# Editing an antibody against Spi-C

The starting design is an antibody Fv that sits across a short helix of the transcription factor Spi-C. Its light chain covers one side of that helix, while its heavy chain covers the other and reaches onto the neighboring strands. Nothing here has been made or assayed, so structures and binding effects alike are predictions.

Spi-C target: LPSSFPMTGKKIRLFQFLFEMLEDPRMASFISWVKPSAGIFQFSAQNKDELARIWGQFKGNKKVMTYQKLSRALRTYSRTGEITKVKRKLTYQFSLVVLRSL

Starting antibody: VH: EVKLVESGGGLVAPGGSLKLSCAASGFTISTYLMSWVRQTPEKRLEWVAYISGYSGETYYPDTVKGRFTISRDNAKNTLYLQMSSLKSEDTAIYYCIRIDRNTDYWGQGTTLTVSS VL: DVLMTQTPLSLPVSLGDQASISCRSSQTLKFLGGKALLEWYLQKPGQSPKLLIYRASNRASGVPDRFSGSGSGTDFTLKISRVEAEDLGVYYCFQLDIVPFTFGGGTKLEIK

Folding the sequences together gives this model.
Amino acid sequence: LPSSFPMTGKKIRLFQFLFEMLEDPRMASFISWVKPSAGIFQFSAQNKDELARIWGQFKGNKKVMTYQKLSRALRTYSRTGEITKVKRKLTYQFSLVVLRSL
Amino acid sequence: EVKLVESGGGLVAPGGSLKLSCAASGFTISTYLMSWVRQTPEKRLEWVAYISGYSGETYYPDTVKGRFTISRDNAKNTLYLQMSSLKSEDTAIYYCIRIDRNTDYWGQGTTLTVSS
Amino acid sequence: DVLMTQTPLSLPVSLGDQASISCRSSQTLKFLGGKALLEWYLQKPGQSPKLLIYRASNRASGVPDRFSGSGSGTDFTLKISRVEAEDLGVYYCFQLDIVPFTFGGGTKLEIK
């Protein structure tokens, strides 16, 4: 996993984690940019459950995170406008505020 | 090459309406976050509207909310700003903008003058 | 609304000088407890504005490294290490941390 995630005293947000994974070439088998200029990215169908597990560990969950739970979190962000679902398999887009925060 | 060309500006009486267009080329408009920003005669810049990419959600400051509507026609690859109940303080150059992660693209602007 | 105050209003320089432009916000800018969503734009004569800096200190694509941004909270600074003729124009700061998003009033960088 990337070593750029200092977790001392601060909760990391899901969009920050996803961006760090997207910018790490070692994580390309889990998640990749579709159109980085527009903030559009896609999860790997084969490896999405392992990515969810990694996210759960970074967040500090006592229980193993599943992609099903990760996707529920993504739908919550869609309601708040931070990350929205694109009409393509496993594909999402960062909002303006999030895109410029990255 | 990304290109944005605004049009539809002109002279309008207070209380009037006008629709601005922004023709986009070199990219698919529905993919990107788009915005309108205006520049007053005093050279102040003011954010006017945003529309998100695929979701198409729209956002406005209170100064224009209820009077202005940002929209797009994906088939024509064109962004719009519908303006109504125009006031003298709406006089400005209106810029169409595509927002990228680490840059942006601005059109040349189109001028609205609200005067009696 | 967040008021963005820029100083100076006009900054005369000689080519090759260092230039420093200040932007102060009326409220603390701290997106999600992190760095402020504070941007700098340059509008050259006869042109549309162009993004120089986002997230207070990140240079936009294609922007020379003589441009640097810094600051946090309410106080932000744009520095140009060696002014070139192409840098002349009006500089604006912009915050997108707190709705409505607002610009500063501008600082004109011009030749002495």

Residues are numbered sequentially along each chain, without an antibody numbering scheme. On the helix, target L96 is ringed by heavy-chain L33, Y50 and I99 and light-chain L96. Target R100 forms a salt bridge with light-chain E39 and hydrogen bonds with the CDR-H3 backbone. Nearby, CDR-H1 and CDR-H2 meet target K35, S37 and Q93. Each round edits the parent, meaning the best design so far.

## The light chain and CDR-H3 around the helix

Round 1 makes light-chain L96T, and computed binding drops steeply. The leucine, in CDR-L3, packs against target L96 and R100; with threonine, the model cannot settle on a reliable pose. A shorter, more polar side chain probably leaves this greasy spot underfilled.

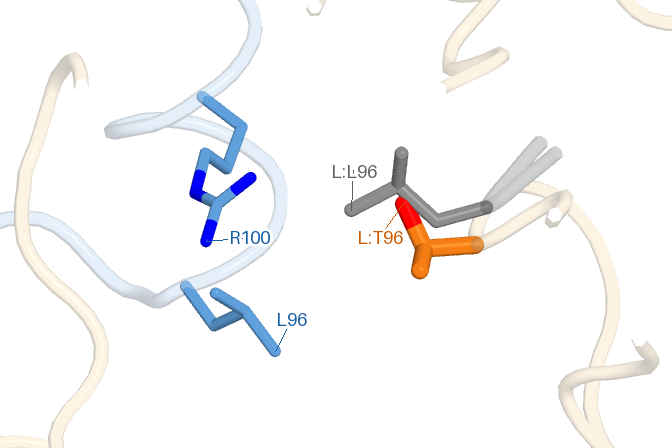
Light-chain L96T beside target L96 and R100, with the old side chain gray, the new one orange and target residues blue. In every panel, a dashed line is a polar contact in that particular model; the text counts only contacts that most of the models share.

In round 2, light-chain L32I performs about as well as the parent in silico. This CDR-L1 residue trades its contact with target F15 for contacts with target R13 and Q16. The exact fit here seems to matter little, and the parent stays.

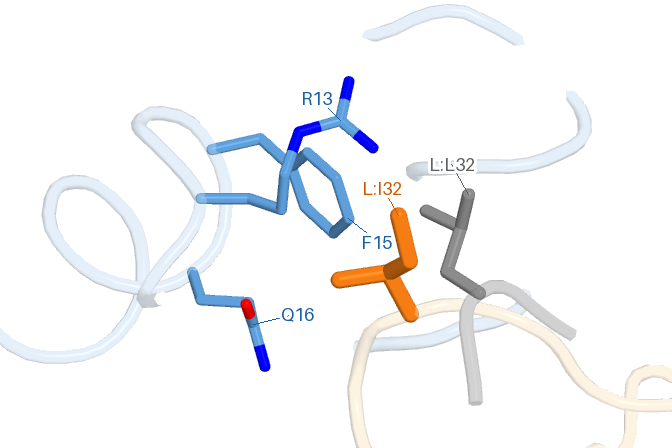
Light-chain L32I with target R13, F15 and Q16.

Round 3 combines light-chain F31A and L37P, leaving computed binding essentially level. In the parent, both CDR-L1 residues lie against target V97 and S101, and the phenylalanine also reaches target F15. Neither replacement holds a lasting contact, though light-chain L32 now meets target S101 and may partly compensate. The edits are not kept.

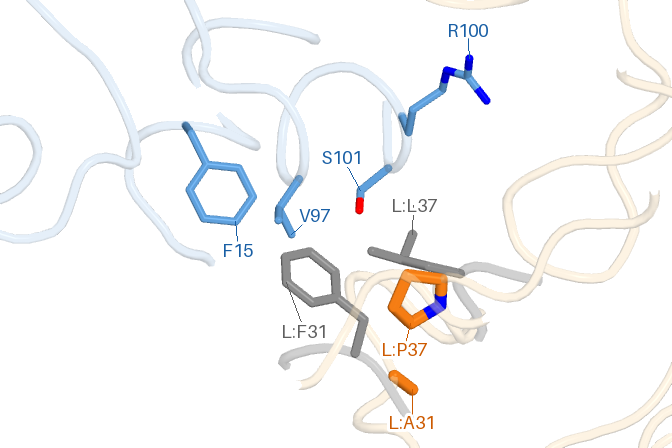
Light-chain F31A and L37P with target F15, V97, R100 and S101.

Heavy-chain I99Y, in round 4, is about as likely to bind as the parent, by the model. Tyrosine takes over the isoleucine's packing from CDR-H3 onto target L96, so there appears to be room for a ring. Other contacts shuffle: heavy-chain T31 gains a hydrogen bond to target K35, for example, while heavy-chain R101 loses its backbone bond to target S37. Isoleucine stays.

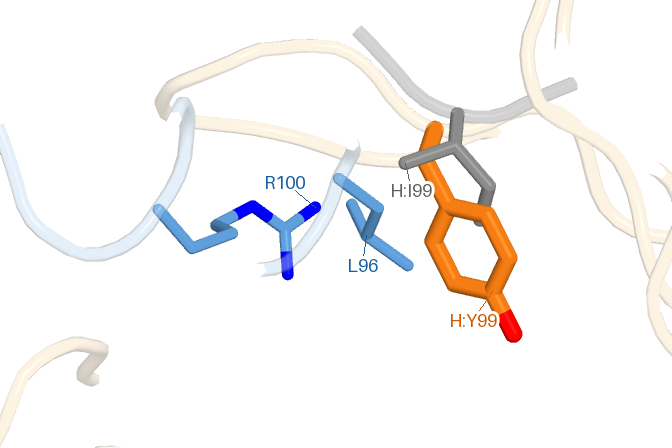
Heavy-chain I99Y with target L96 and R100.

Round 5 pairs light-chain L32I with L96T and badly underperforms in silico. No dependable pose emerges to replace the leucines' contacts with target F15, L96 and R100. Both edits have been tried alone, and the comparison points to L96T, with L32I offering no rescue.

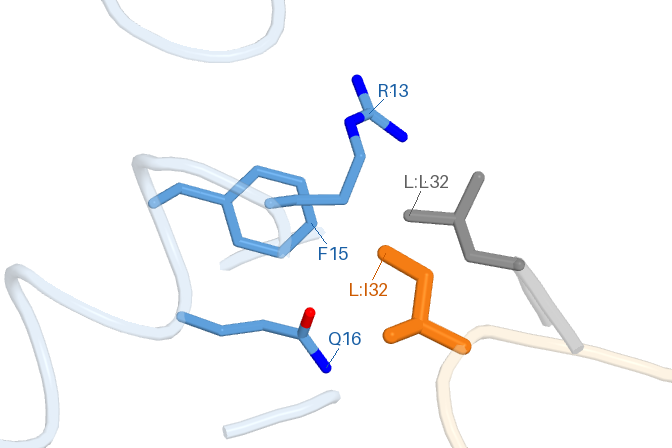
The light-chain L32I edit with target R13, F15 and Q16.

With light-chain Y54F in round 6, computed binding holds steady. This framework residue rests against target R100 as either tyrosine or phenylalanine, which suggests that the ring makes the contact and the hydroxyl adds little. The parent is unchanged.

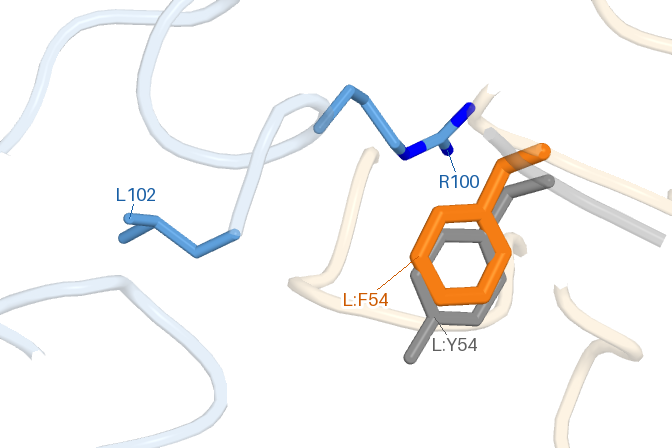
Light-chain Y54F with target R100 and L102.

Round 7 introduces heavy-chain D100L and R101H, and the model finds the result much less likely to bind. In the parent's CDR-H3, the aspartate lies against target S37 and bonds through its backbone to target R100. The arginine forms a salt bridge with target E23, packs on target L99 and shares a backbone hydrogen bond with target S37. The variant's placement is uncertain. Removing both charges may upset the loop and its pairing, but the two effects cannot be separated.

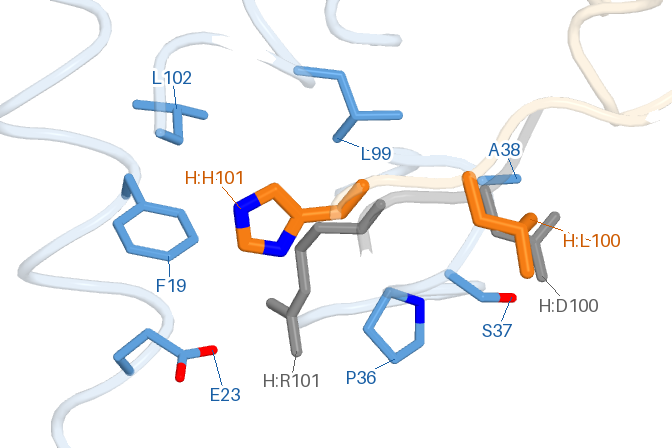
Heavy-chain D100L and R101H with target residues including E23, S37 and L99.

## CDR-H1 and CDR-H2 along the strands

Round 8 tries heavy-chain Y54H, and computed binding goes up. The CDR-H2 tyrosine packs against target I40 and V86, with a backbone hydrogen bond to target Q93. Histidine keeps the V86 contact and the bond but lets go of I40. A smaller ring may sit more comfortably at the edge of the strands, although the contacts alone do not explain the gain. This variant becomes the parent.

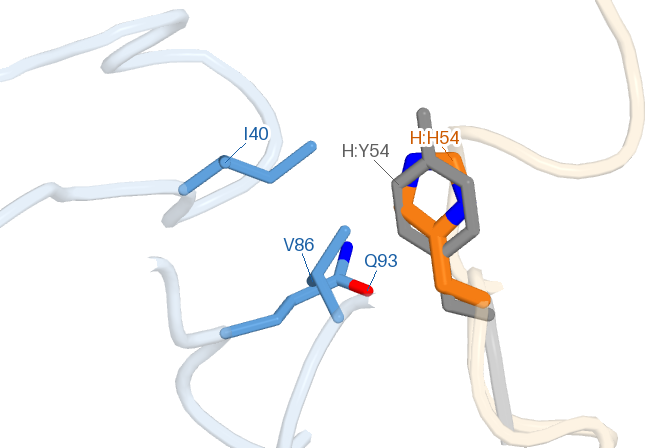
Heavy-chain Y54H with target I40, V86 and Q93.

Heavy-chain Y32R and L33P, together in round 9, send computed binding sharply down. The parent's tyrosine covers target K35, S37 and A38 and hydrogen bonds to S37, while its leucine touches target S95 and L96. The edited antibody finds no convincing pose. Arginine would bring a positive charge near target K35, and proline could distort CDR-H1, so either might be responsible.

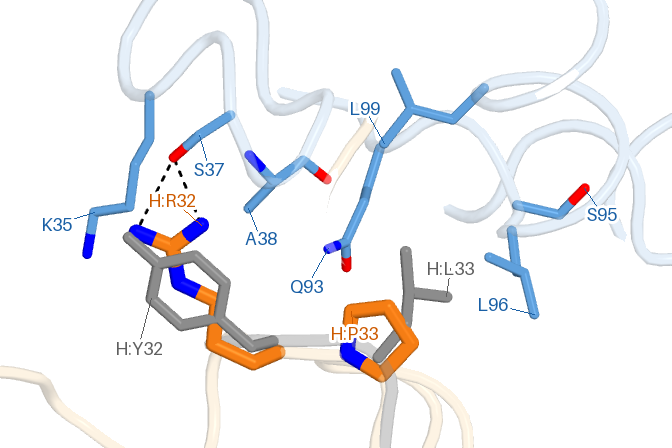
Heavy-chain Y32R and L33P with target residues including K35, S37, A38, S95 and L96.

In round 10, heavy-chain T31S with L33N underperforms the parent in silico. Serine keeps the backbone bond to target Q93 and replaces the threonine's packing on target K35 with a hydrogen bond. Asparagine still meets target L96 but no longer target S95, and heavy-chain H54 picks up target I40. Thinner packing might be the cost, though it cannot be assigned to either edit.

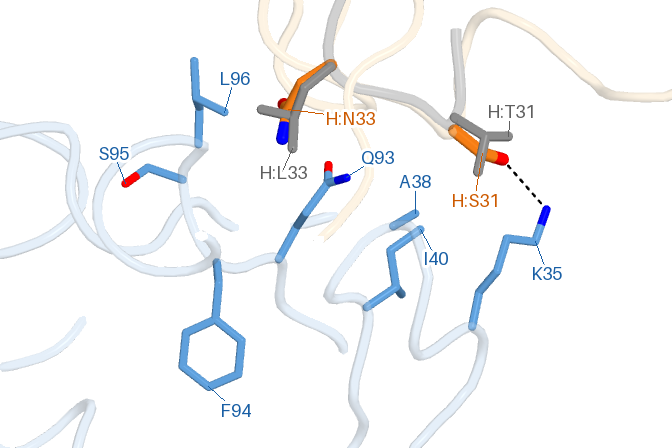
Heavy-chain T31S and L33N with target residues including K35, Q93, S95 and L96.

## CDR-H3 and CDR-L3 at the center

Round 11 makes heavy-chain I99F and R101Y, a pair far less likely to bind, by the model. In the parent, the isoleucine meets target L96, while the arginine packs on target F19 and L99, pairs with target E23 and makes backbone bonds to target S37 and R100. The variant has no trustworthy pose. Since heavy-chain position 99 accepted a ring in round 4, losing the arginine is the likelier cause, though that remains an inference.

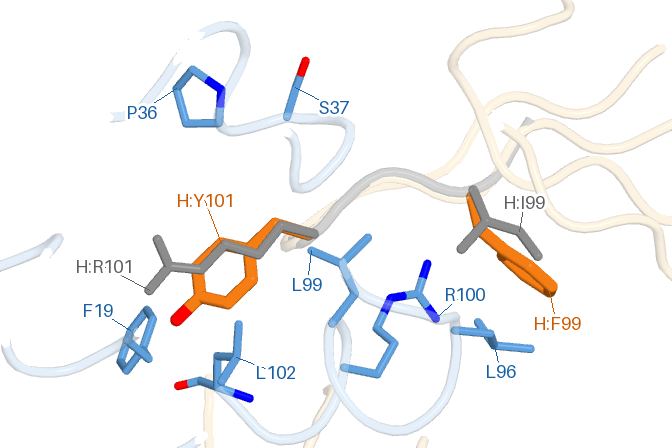
Heavy-chain I99F and R101Y, laid onto the parent's pose, with target residues including F19, S37, L96, L99 and R100.

Computed binding goes down with light-chain F101W in round 12. The CDR-L3 phenylalanine touches target V97 in the parent, whereas tryptophan meets target L96. The heavy chain adjusts too, with T31 now hydrogen bonding to target K35 and H54 to the backbone of target K87. The larger ring may crowd the residues around target L96, and the edit is dropped.

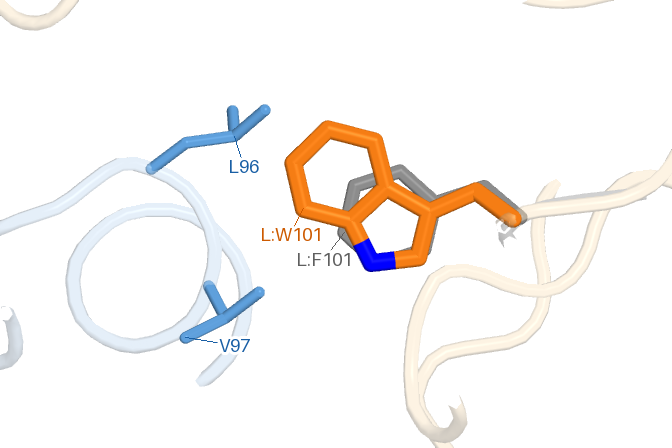
Light-chain F101W with target L96 and V97.

## The heavy chain near target K35

Round 13 brings heavy-chain T31D and S52Q, which outperform the parent in silico. Aspartate preserves the packing on target K35 and the backbone bond to target Q93, adding a salt bridge to K35 and contact with target I40. In CDR-H2, glutamine reaches target S95, where serine had no consistent partner. Charge pairing and longer reach are both plausible contributors, and neither is tested alone. Both edits are carried forward.

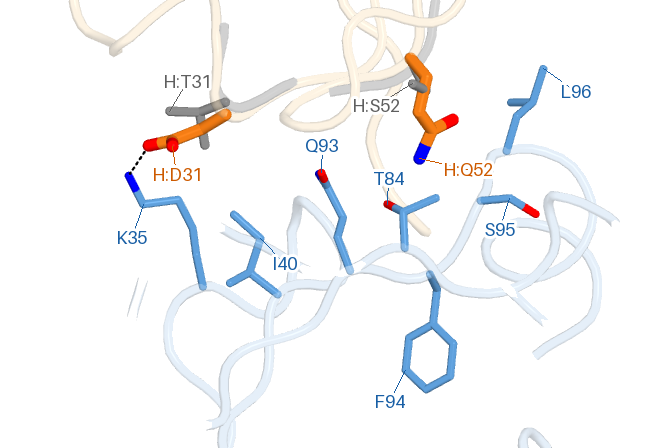
Heavy-chain T31D and S52Q with target residues including K35, I40, Q93 and S95.

In round 14, heavy-chain D31T and I99D make computed binding fall a long way, and the pose becomes unreliable. The first edit gives up the salt bridge to target K35, but only restores a threonine that earlier parents carried. Suspicion therefore falls more on the second, which puts a charge where isoleucine packs against hydrophobic target L96.

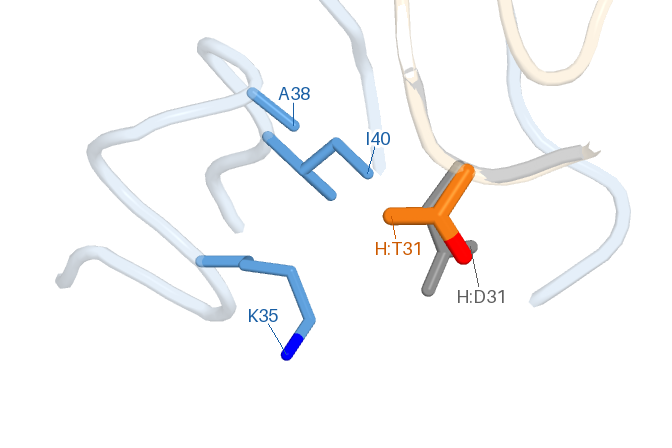
The heavy-chain D31T edit with target K35, A38 and I40.

Round 15 tries heavy-chain D31N with R101L and falls far behind the parent in silico. The antibody shifts to a different pose. Asparagine only grazes target S29 and Q46, and leucine lies against target M27, in place of the parent's salt bridges to target K35 and E23. Those charge pairs may help position the heavy chain, although their separate contributions are unknown.

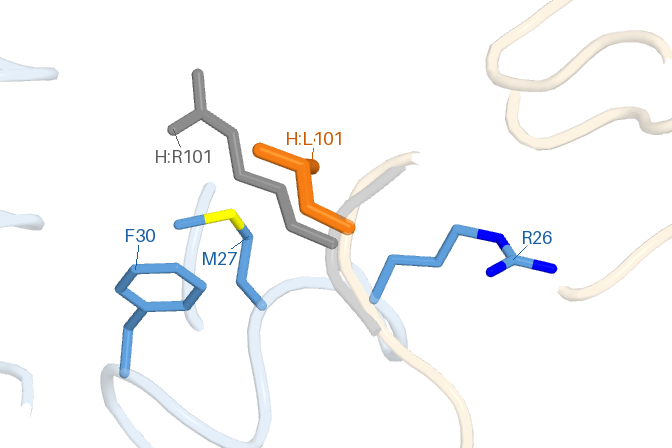
Heavy-chain R101L with target R26, M27 and F30, with the parent laid onto the new pose.

## The light-chain rim and the helix

Light-chain L32G, in round 16, makes little difference to computed binding. Glycine gives up the leucine's packing on target R13 and F15, and neighboring light-chain F31 moves in on F15. As in rounds 2 and 3, CDR-L1 seems able to redistribute its contacts. Leucine stays.

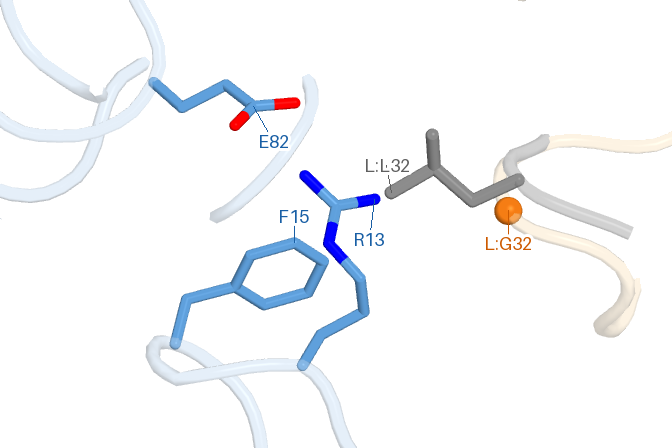
Light-chain L32G with target R13, F15 and E82.

Round 17 combines heavy-chain L33N with light-chain R55Y, and the model rates the pair more likely to bind. Asparagine keeps the leucine's contact with target L96. In CDR-L2, tyrosine still lies against target S101 but lacks the arginine's hydrogen bonds to the backbone of target S101 and L102, while light-chain L37 gains contact with target R100.

Removing a positive charge near target R100 may help, but the contacts give no clear explanation. L33N also appeared in the underperforming pair of round 10, with a different partner and parent, so its own effect is unresolved. Both edits are kept.

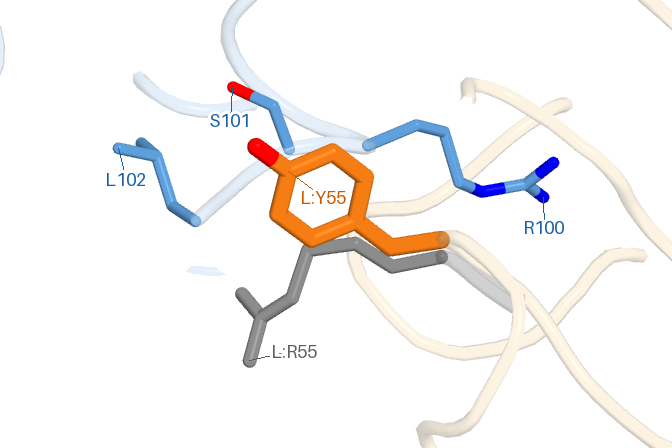
Light-chain R55Y with target R100, S101 and L102.

## What Spi-C wants from a binder

The best design overall is the round 17 variant, carrying heavy-chain T31D, L33N, S52Q and Y54H and light-chain R55Y. It far outperforms the starting design in silico, and its interface is predicted with confidence.

Final antibody: VH: EVKLVESGGGLVAPGGSLKLSCAASGFTISDYNMSWVRQTPEKRLEWVAYIQGHSGETYYPDTVKGRFTISRDNAKNTLYLQMSSLKSEDTAIYYCIRIDRNTDYWGQGTTLTVSS VL: DVLMTQTPLSLPVSLGDQASISCRSSQTLKFLGGKALLEWYLQKPGQSPKLLIYYASNRASGVPDRFSGSGSGTDFTLKISRVEAEDLGVYYCFQLDIVPFTFGGGTKLEIK

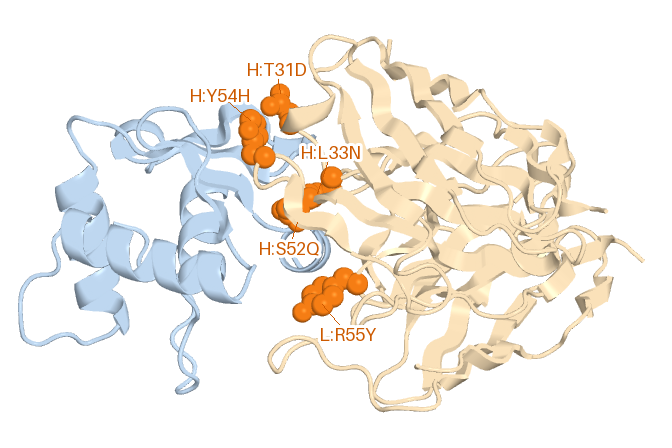
The final complex, with the target pale blue, the antibody pale orange and side chains that differ from the start as orange spheres.

At the center, the predictions favor hydrophobic packing around target L96: leucine at light-chain 96, isoleucine or tyrosine at heavy-chain 99, and phenylalanine over tryptophan at light-chain 101. They argue against threonine at light-chain 96 and probably against an acid at heavy-chain 99. Target R100 is held by light-chain E39, the CDR-H3 backbone and an aromatic ring at light-chain 54.

They also favor keeping heavy-chain Y32, D100 and R101 around target S37. Every variant that replaces one of these has much lower computed binding, though always alongside a second edit. The arginine's salt bridge to target E23 is absent from the final model, so its backbone bonds and packing may matter as much as its charge.

Along the strands, the model prefers histidine to tyrosine at heavy-chain 54. It also favors two pairs: heavy-chain D31, facing target K35, together with Q52, reaching target S95; and heavy-chain N33 together with light-chain Y55. CDR-L1 tolerates substantial changes at positions 31, 32 and 37, but none of those tried there improves predicted binding.